Designing a minibinder against the gliding motility lipoprotein GldH

The target is the gliding motility lipoprotein GldH from Bacteroidota: MKNIFFLLLTSVMFLSTCKKDDSDISNYCFDVPEIGGYIQRDANGSTIGIVGKPIHYPGEYPGAWMMVCPNPLFSYMNSFVVYCSDNTNEKKLWITRAKFKNQLSPTGVTLGMNTAWLSGGKIFEKKFVERDIHIDKSLFTEGYYRVYLEIDGQVYYDNLVISNETIYY

The starting binder is: FLSDEEFEKERKDGDEITKGVYKLSDKAEERGVSDEDYFRIQRELFREAKRNIEDPDFDMDELIERLLRRV

Predicted structure:
């Protein structure tokens, strides 16, 4: 009788933690994109390196492009720029958190953040017509981000790393 | 900031070099190159390609194969 009572309790506990409850944890964590890497750029926008495979292919969308610089945005830097090919249309900019598919970078920046519980929604939105827009770092925490830009109905993106490290390239 | 013309050139050169980096990455994966060796030769590719991108004799595929032989 005692063994039957323990088996019933164990079964109820497993049902309580069953597959329906697993979806609740998943829904809490994200819809953040998994990024495979990022493009390292200096403050002038020059590409200085690549970590992983950040996007399907740079320049994949003929007629338009966008980029973020500097990247990573290090502790002593105050802002980054989103730059693009178009200075005539109203662009729609938005930023989400992202998670890095491989958490360890063999050569690079180490982020000291817990990524287990990221919110996946838009954390920044802005519209602009100019070819570039400066964005203050103080609006963001350390982490991985995806920066989206809609230009004339097409959506482009770049991956951004904000780091508390002090690295001078 | 660079001028718009200078920025377009930096972007075009960066795109061409990035095409080379993706090709290097695919070949390195096929050959089982370690992450440390890959990042080392990737940095070398960037440096050499950026110095030589405007040289008409520059051959990205030759550079890629040369770097892969070093691992």
């Amino acid at each position: 009788m005692k063994n039957i009572f323990f088996l019933l309790l164990t079964s109820v506990m497993f049902l309580s933690t069953c597959k329906k409850d697993d979806s609740d944890i998943s829904n809490y964590c994200f819809d953040v994109p998994e990024i495979g890497g990022y493009i390292q750029r200096d403050a002038n926008g020059s590409t200085i390196g690549i970590v992983g495979k950040p996007i399907h292919y740079p320049g994949e969308y003929p007629g338009a492009w966008m980029m973020v610089c500097p990247n990573p945005l290090f502790s002593y830097m105050n802002s980054f720029v989103v730059y693009c090919s178009d200075n005539t249309n109203e662009k729609k900019l938005w930023i989400t958190r992202a998670k890095f598919k491989n958490q360890l970078s063999p050569t690079g920046v180490t982020l000291g953040m817990n990524t287990a519980w990221l919110s996946g929604g838009k954390i920044f939105e802005k519209k602009f017509v100019e070819r570039d827009i400066h964005i203050d770092k103080s609006l963001f925490t350390e982490g991985y981000y995806r920066v989206y830009l809609e230009i004339d109905g097409q959506v482009y993106y770049d991956n951004l790393v904000i780091s508390n490290e002090t690295i001078y390239y | 900031f660079l001028s718009d013309e200078e920025f377009e050139k930096e972007r075009k050169d960066g795109d061409e070099i990035t095409k080379g980096v993706y090709k290097l990455s695919d070949k390195a994966e096929e050959r089982g190159v370690s992450d440390e060796d890959y990042f080392r030769i990737q940095r070398e590719l960037f440096r050499e390609a950026k110095r030589n991108i405007e040289d008409p004799d520059f051959d990205m595929d030759e550079l890629i194969e040369r770097l892969l032989r070093r691992v």

Every structure and every effect on binding described here comes from a prediction model, and none from a laboratory measurement.

Round 1. Y22S and D35F leave the binder weaker in prediction. In the template (the best design so far), Y22 on the first helix lies against target K53, P54 and I55 and hydrogen bonds to the I55 backbone. Binder D35, on the second helix, has no stable partner. The variant cannot be placed reliably, so losing the tyrosine ring is only a plausible cause.

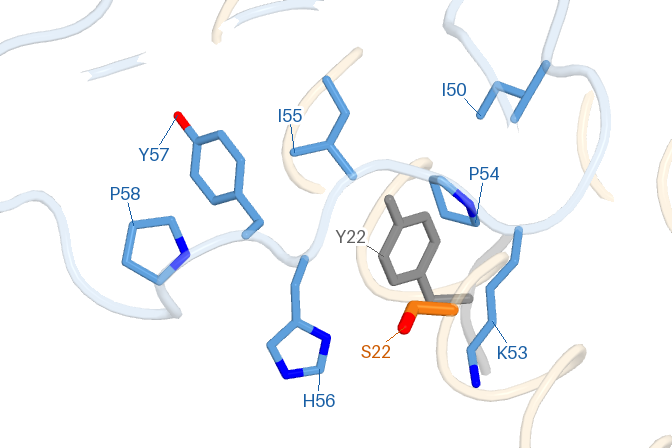
Y22S is shown near target K53, P54 and I55, with the old side chain gray, the new one orange and target residues blue. In every panel, a dashed line is a polar contact in that particular model; some don't hold up in repeat predictions, and the text doesn't count them.

Round 2. Per the model, D15L with T18N probably impairs recognition of the target. Both original residues rest on target P58 from the first helix. Asparagine lacks the threonine methyl group that could suit a proline ring, but the variant's placement is too uncertain to test that idea.

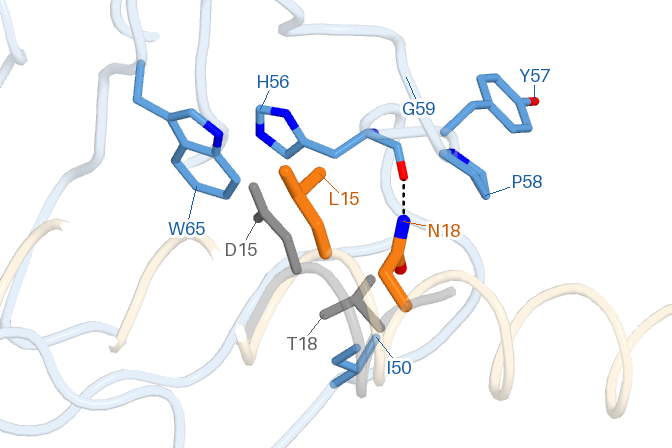
D15L and T18N are shown near target Y57, P58 and G59.

Round 3. Consider V21I, S25N, Q42T and R43M, which together hurt predicted binding. In the template, V21 meets target I50, S25 grazes target K53, Q42 hydrogen bonds to the I50 backbone, and R43 has no lasting contact. Threonine may be too short to replace that glutamine, although again no dependable binding arrangement emerges.

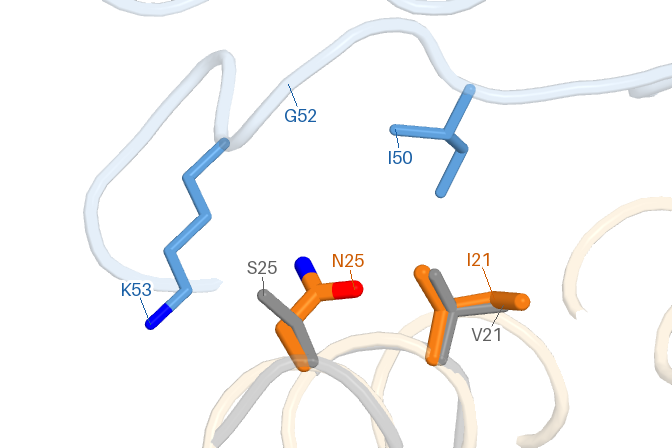
V21I and S25N are shown near target I50, G52 and K53, with the variant laid onto the earlier design's pose.

Round 4. E29T and R43M give a binder predicted to be about as good as the template. Position 29 loses a faint contact with target K53, and M43 only brushes target I48. Both seem peripheral, which suggests that R43M alone does not account for round 3. The starting design remains the template.

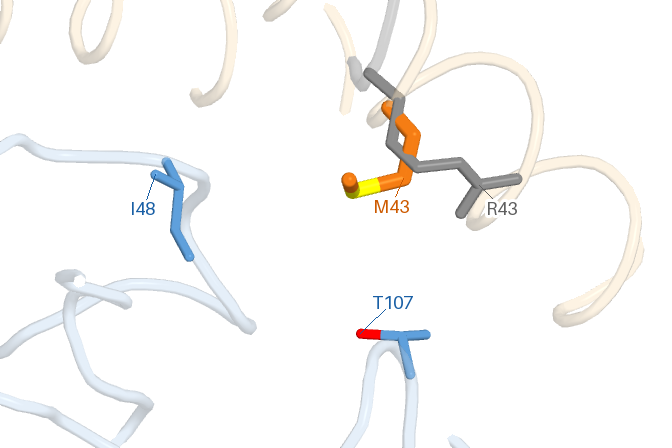
R43M is shown near target I48 and T107.

Round 5. According to the model, D4V with G14L greatly enhances recognition. Near the start of the first helix, V4 trades a salt bridge with target R131 for packing against it. G14 hardly reaches target T47, whereas L14 settles on target I39 and I50. Covering these nonpolar strand residues is a likely source of the gain, though the edits are not separated. Binder F1, L2 and E10 also gain contacts, with target C69, N44 and T47 respectively. This variant becomes the template.

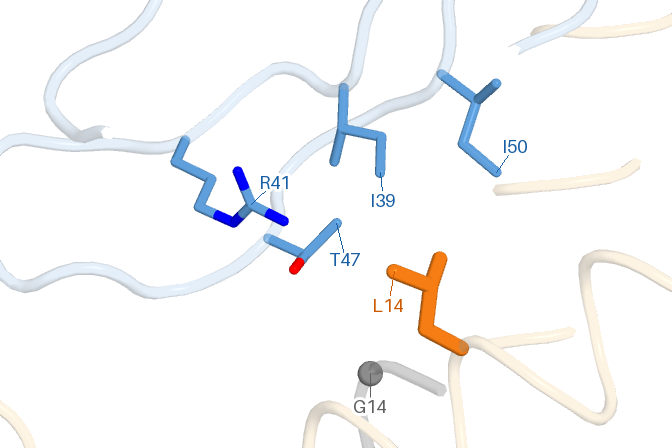
G14L is shown near target I39, T47 and I50.

Round 6. Take D15K and D35E. They make no real difference to predicted binding. Position 15 stays at the fringe of target P58, and position 35 moves its light contact from target N102 and L104 to P106. Even a charge reversal is tolerated, probably because neither side chain is closely engaged. The template is unchanged.

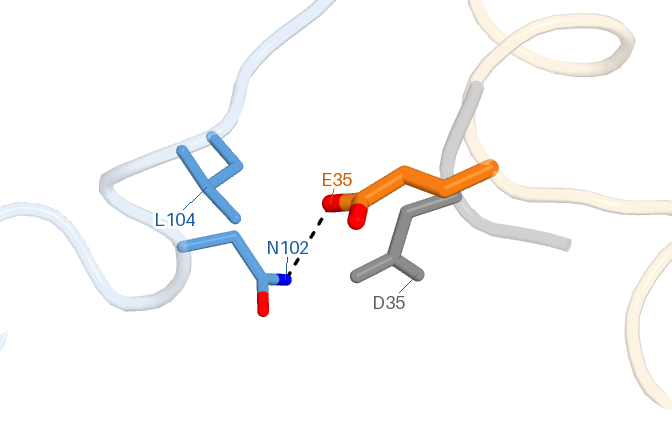
D35E is shown near target N102 and L104.

Round 7. F1L and T18I make the binder stronger in prediction. At the N-terminus, L1 keeps the phenylalanine's contacts with target N44, V81 and Y83 and exchanges C69 for D132. The more hydrophobic I18 moves from target P58 to Y61. The backbone of binder V4 also gains a hydrogen bond to target Y83, so the smaller leucine may let this end seat better. Both edits enter the template.

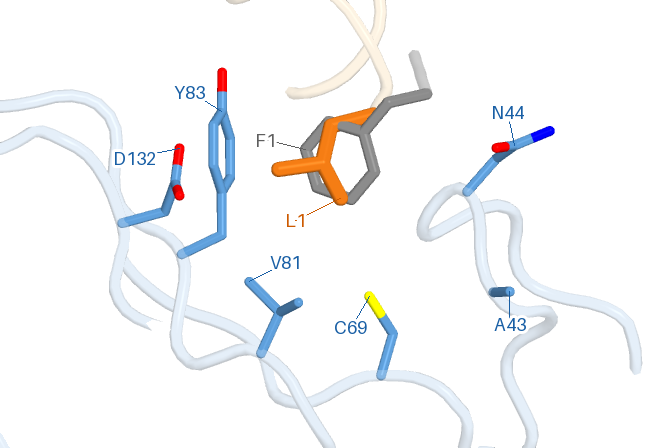
F1L is shown near target N44, C69, V81, Y83 and D132.

Round 8. Per the model, L1Q, F7V, K19F and V21R together probably impair recognition. Q1 hydrogen bonds to target D132 but loses N44 and V81. V7 still meets target W65 and M67 but falls short of M66 and Y83. F19 picks up target Y57, while R21 finds no stable partner. The binder shifts and its L14 leaves target I39 and I50, suggesting that the new contacts cannot replace the lost nonpolar packing.

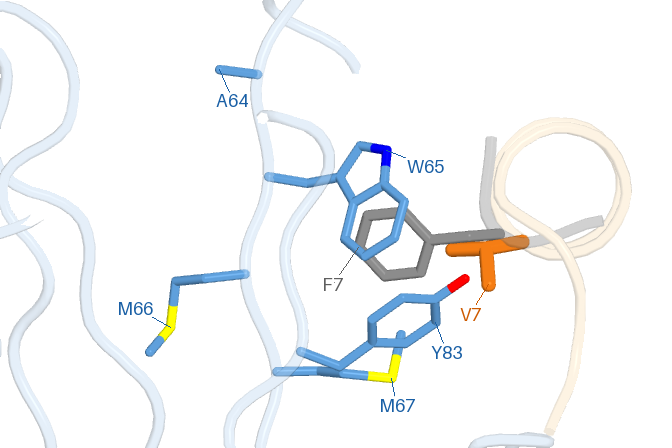
F7V is shown near target W65, M66, M67 and Y83.

Round 9. Consider F7M, R11F, K12R and F39Y, which together help predicted binding. Flexible M7 keeps target W65, M67 and Y83 and exchanges M66 for G45. R11 lies against target A64, whereas F11 spans P58, W65 and M67, a nonpolar surface well suited to an aromatic ring. R12 stays out of contact, and Y39 retains target S105 and P106. Positions 7 and 11 thus seem the likeliest contributors, and all four edits join the template.

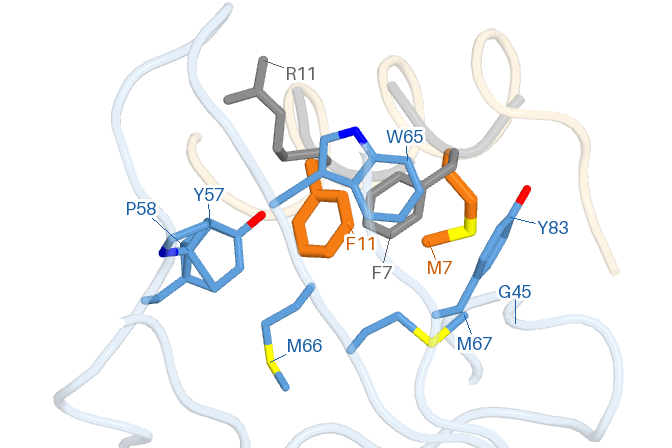
F7M and R11F are shown near target G45, P58, W65, M67 and Y83.

Round 10. Y22H and K50H leave a binder that is expected to be weaker. Like the tyrosine, H22 lies against target K53 and hydrogen bonds to the P54 backbone. Binder position 50 skims target T47 in both designs. The contacts do not explain the loss, and the template stands.

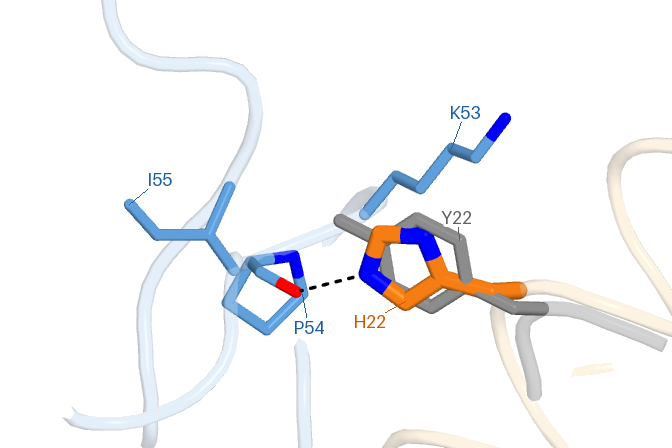
Y22H is shown near target K53, P54 and I55.

Round 11. In the model, L1M, F11R, L14G and Y22I severely impair recognition. M1 only grazes target Y83, R11 keeps W65 but loses P58 and M67, and G14 has no side chain to offer target I39 and I50. I22 gives up target K53 and the hydrogen bond to P54. The binder shifts, and its L2 loses its backbone hydrogen bonds. Removing several anchors together probably explains the size of the loss.

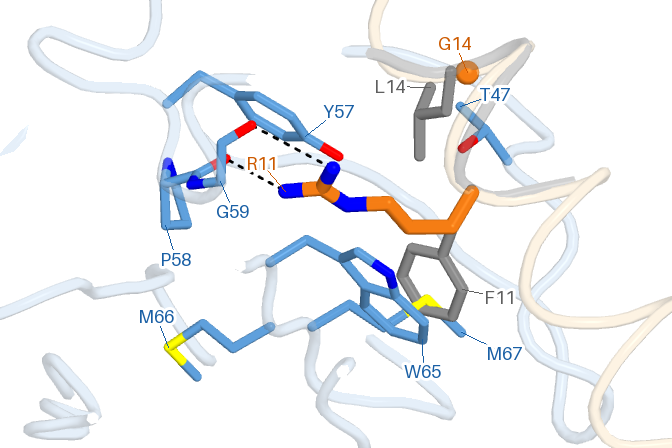
F11R and L14G are shown near target T47, P58, W65 and M67, with the old binder laid onto the new pose.

Round 12. Take L2Y and E8Q. They hurt predicted binding. Y2 preserves the backbone hydrogen bonds to target N44 and Y83 and the packing on S46, and adds packing on N44. Q8, however, draws away from target W65, and binder E10 loses a hydrogen bond to target T47. The bulkier ring may disturb the fit along this loop, but either edit could be responsible.

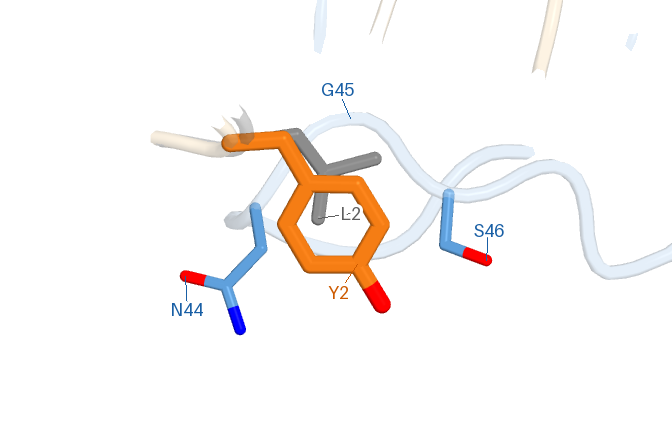
L2Y is shown near target N44, G45 and S46.

Round 13. E10F, F11Y, D15K and V21L leave the binder far weaker in prediction. F10 rests on target T47 but cannot make the glutamate's hydrogen bonds. Y11 keeps target W65 and trades P58 and M67 for Y61, perhaps to accommodate its hydroxyl. Binder L14 also loses target I39 and I50. K15 gains target Y57 and a salt bridge to E60, and L21 meets target I50, yet these additions apparently cannot offset the central losses.

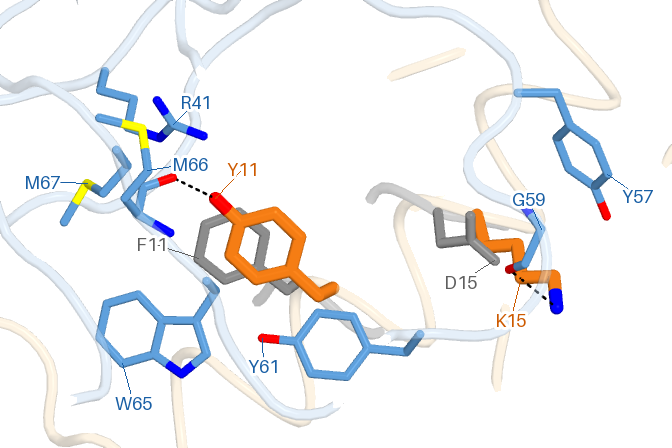
F11Y and D15K are shown near target Y57, Y61, W65 and M67.

Round 14. Per the model, M7I, E10D, R12I and S25G probably impair recognition. The branched I7 loses target M67. The shorter D10 still hydrogen bonds to target T47, but no longer to its backbone, and G25 gives up the serine's hydrogen bond to target K53. I12 gains target Y61. Reduced reach at positions 7, 10 and 25 may outweigh that addition.

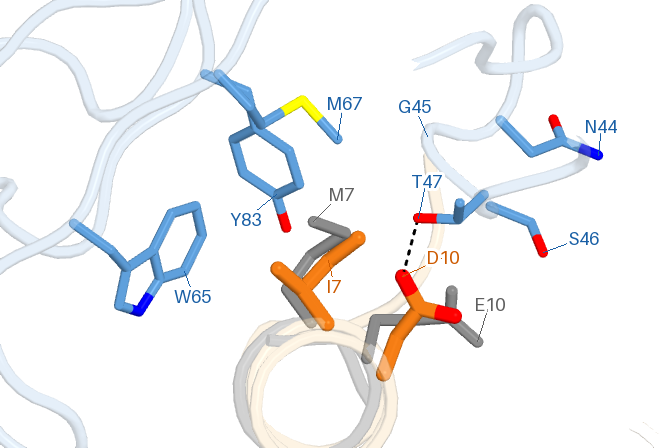
M7I and E10D are shown near target T47, W65, M67 and Y83.

Round 15. Consider F11R and I18Y, a pair that hurts predicted binding. As in round 11, arginine retains target W65 but abandons P58 and M67. Y18 lies against target I50 and P54, which the template's isoleucine only brushes. Since position 18 gains contact, the missing phenylalanine is the likelier cause, in agreement with round 9.

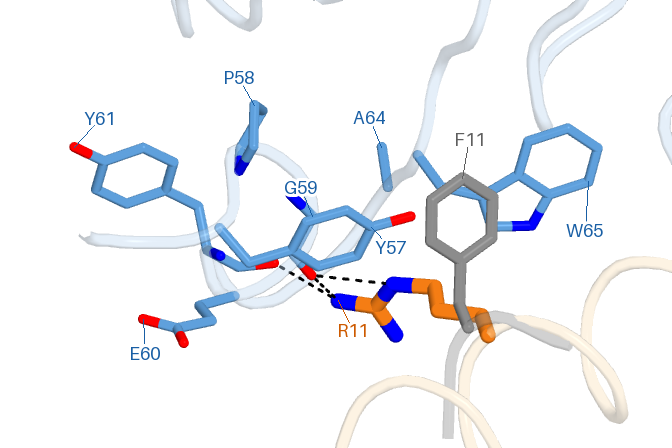
F11R is shown near target Y57, P58 and W65.

Round 16. L2R and M7I give a much weaker binder in prediction. R2 keeps the backbone hydrogen bonds to target N44 and Y83 and adds a hydrogen bond to S46. I7 holds target W65 and M67 but loses G45 and Y83. As in round 14, isoleucine covers less of this patch than methionine, though the new charge at position 2 may also contribute.

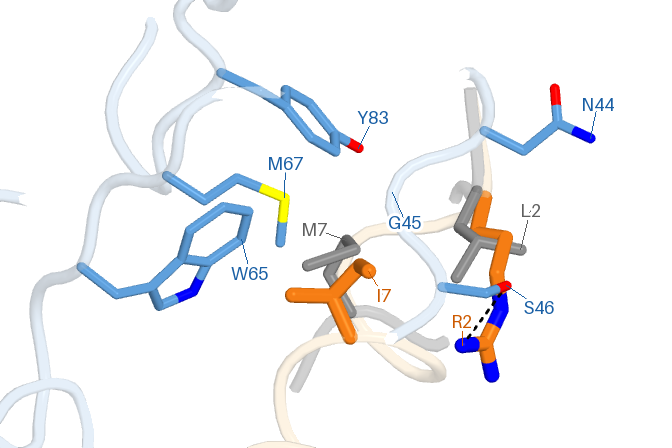
L2R and M7I are shown near target N44, S46, W65, M67 and Y83.

Round 17. By the model's account, M7Y with D15F probably impairs recognition. Y7 keeps target W65 and M67 and hydrogen bonds to R41, but leaves G45 and Y83. F15 gains target Y57 and P58, while binder Y22 loses its hydrogen bond to target P54. Phenylalanine at position 7 reaches Y83 in earlier templates, so the hydroxyl may be steering the ring away.

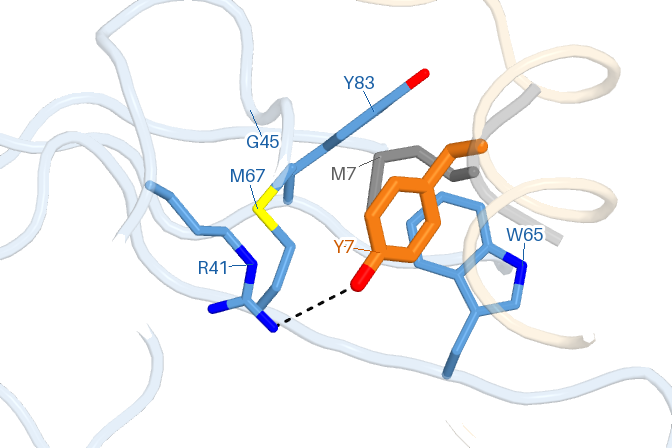
M7Y is shown near target R41, G45, W65, M67 and Y83.

Round 18. Take E10R and Y22N. They badly hurt predicted binding. R10 hydrogen bonds to target S46 instead of T47, and N22 bonds to the target's I55 backbone but loses K53 and P54. Binder M7, F11 and L14 lose target G45, M67 and I50 respectively. The two edits seem to loosen the first helix along much of its length.

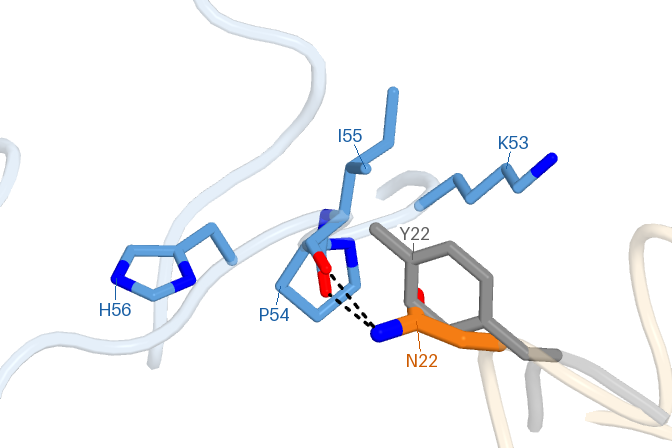
Y22N is shown near target K53, P54 and I55.

The best design is the template from round 9, carrying F1L, D4V, F7M, R11F, K12R, G14L, T18I and F39Y. Its interface is modelled with confidence, and it is predicted to bind far better than the starting design.

Its sequence is: LLSVEEMEKEFRDLDEIIKGVYKLSDKAEERGVSDEDYYRIQRELFREAKRNIEDPDFDMDELIERLLRRV

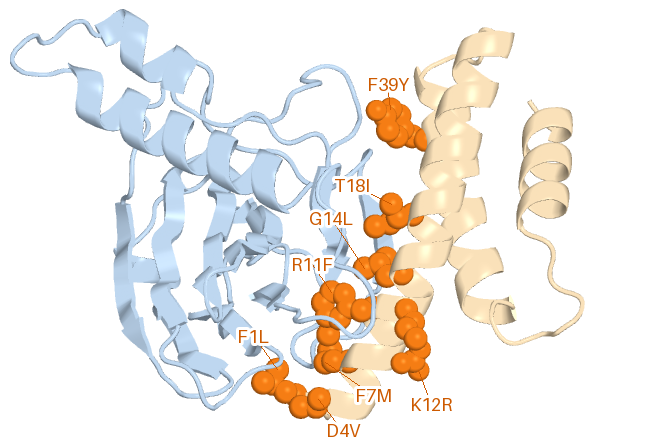
The final complex is shown with the target pale blue, the binder pale orange and the side chains that differ from the start as orange spheres.

The predictions favor a binder whose first helix presents a nonpolar face to GldH. They favor leucine at position 14 over target I39 and I50, phenylalanine at 11 across P58, W65 and M67, and a long, flexible methionine at 7 reaching G45, W65, M67 and Y83. Binder V4 and E8 flank target W65. At the N-terminus, leucine at 1 covers target V81 and Y83, while the backbone of L2 hydrogen bonds to target N44 and Y83.

The favored polar contacts are glutamate at 10, bonding to target T47 and its backbone, and tyrosine at 22 with serine at 25, engaging the loop around target K53. On the second helix, Y39 lies on target S105 and P106, Q42 bonds to the G52 backbone, and F46, which is never varied, covers T47 through I50.

The predictions disfavor short or branched residues at 7, tyrosine at 7 or 11, arginine at 11, glycine at 14, and the replacements tried for L2, E10 and Y22. Because edits always come in groups, these preferences are inferences. Added contacts at the rim, from positions 12, 15, 19 or 21, never rescue a variant whose central packing has thinned.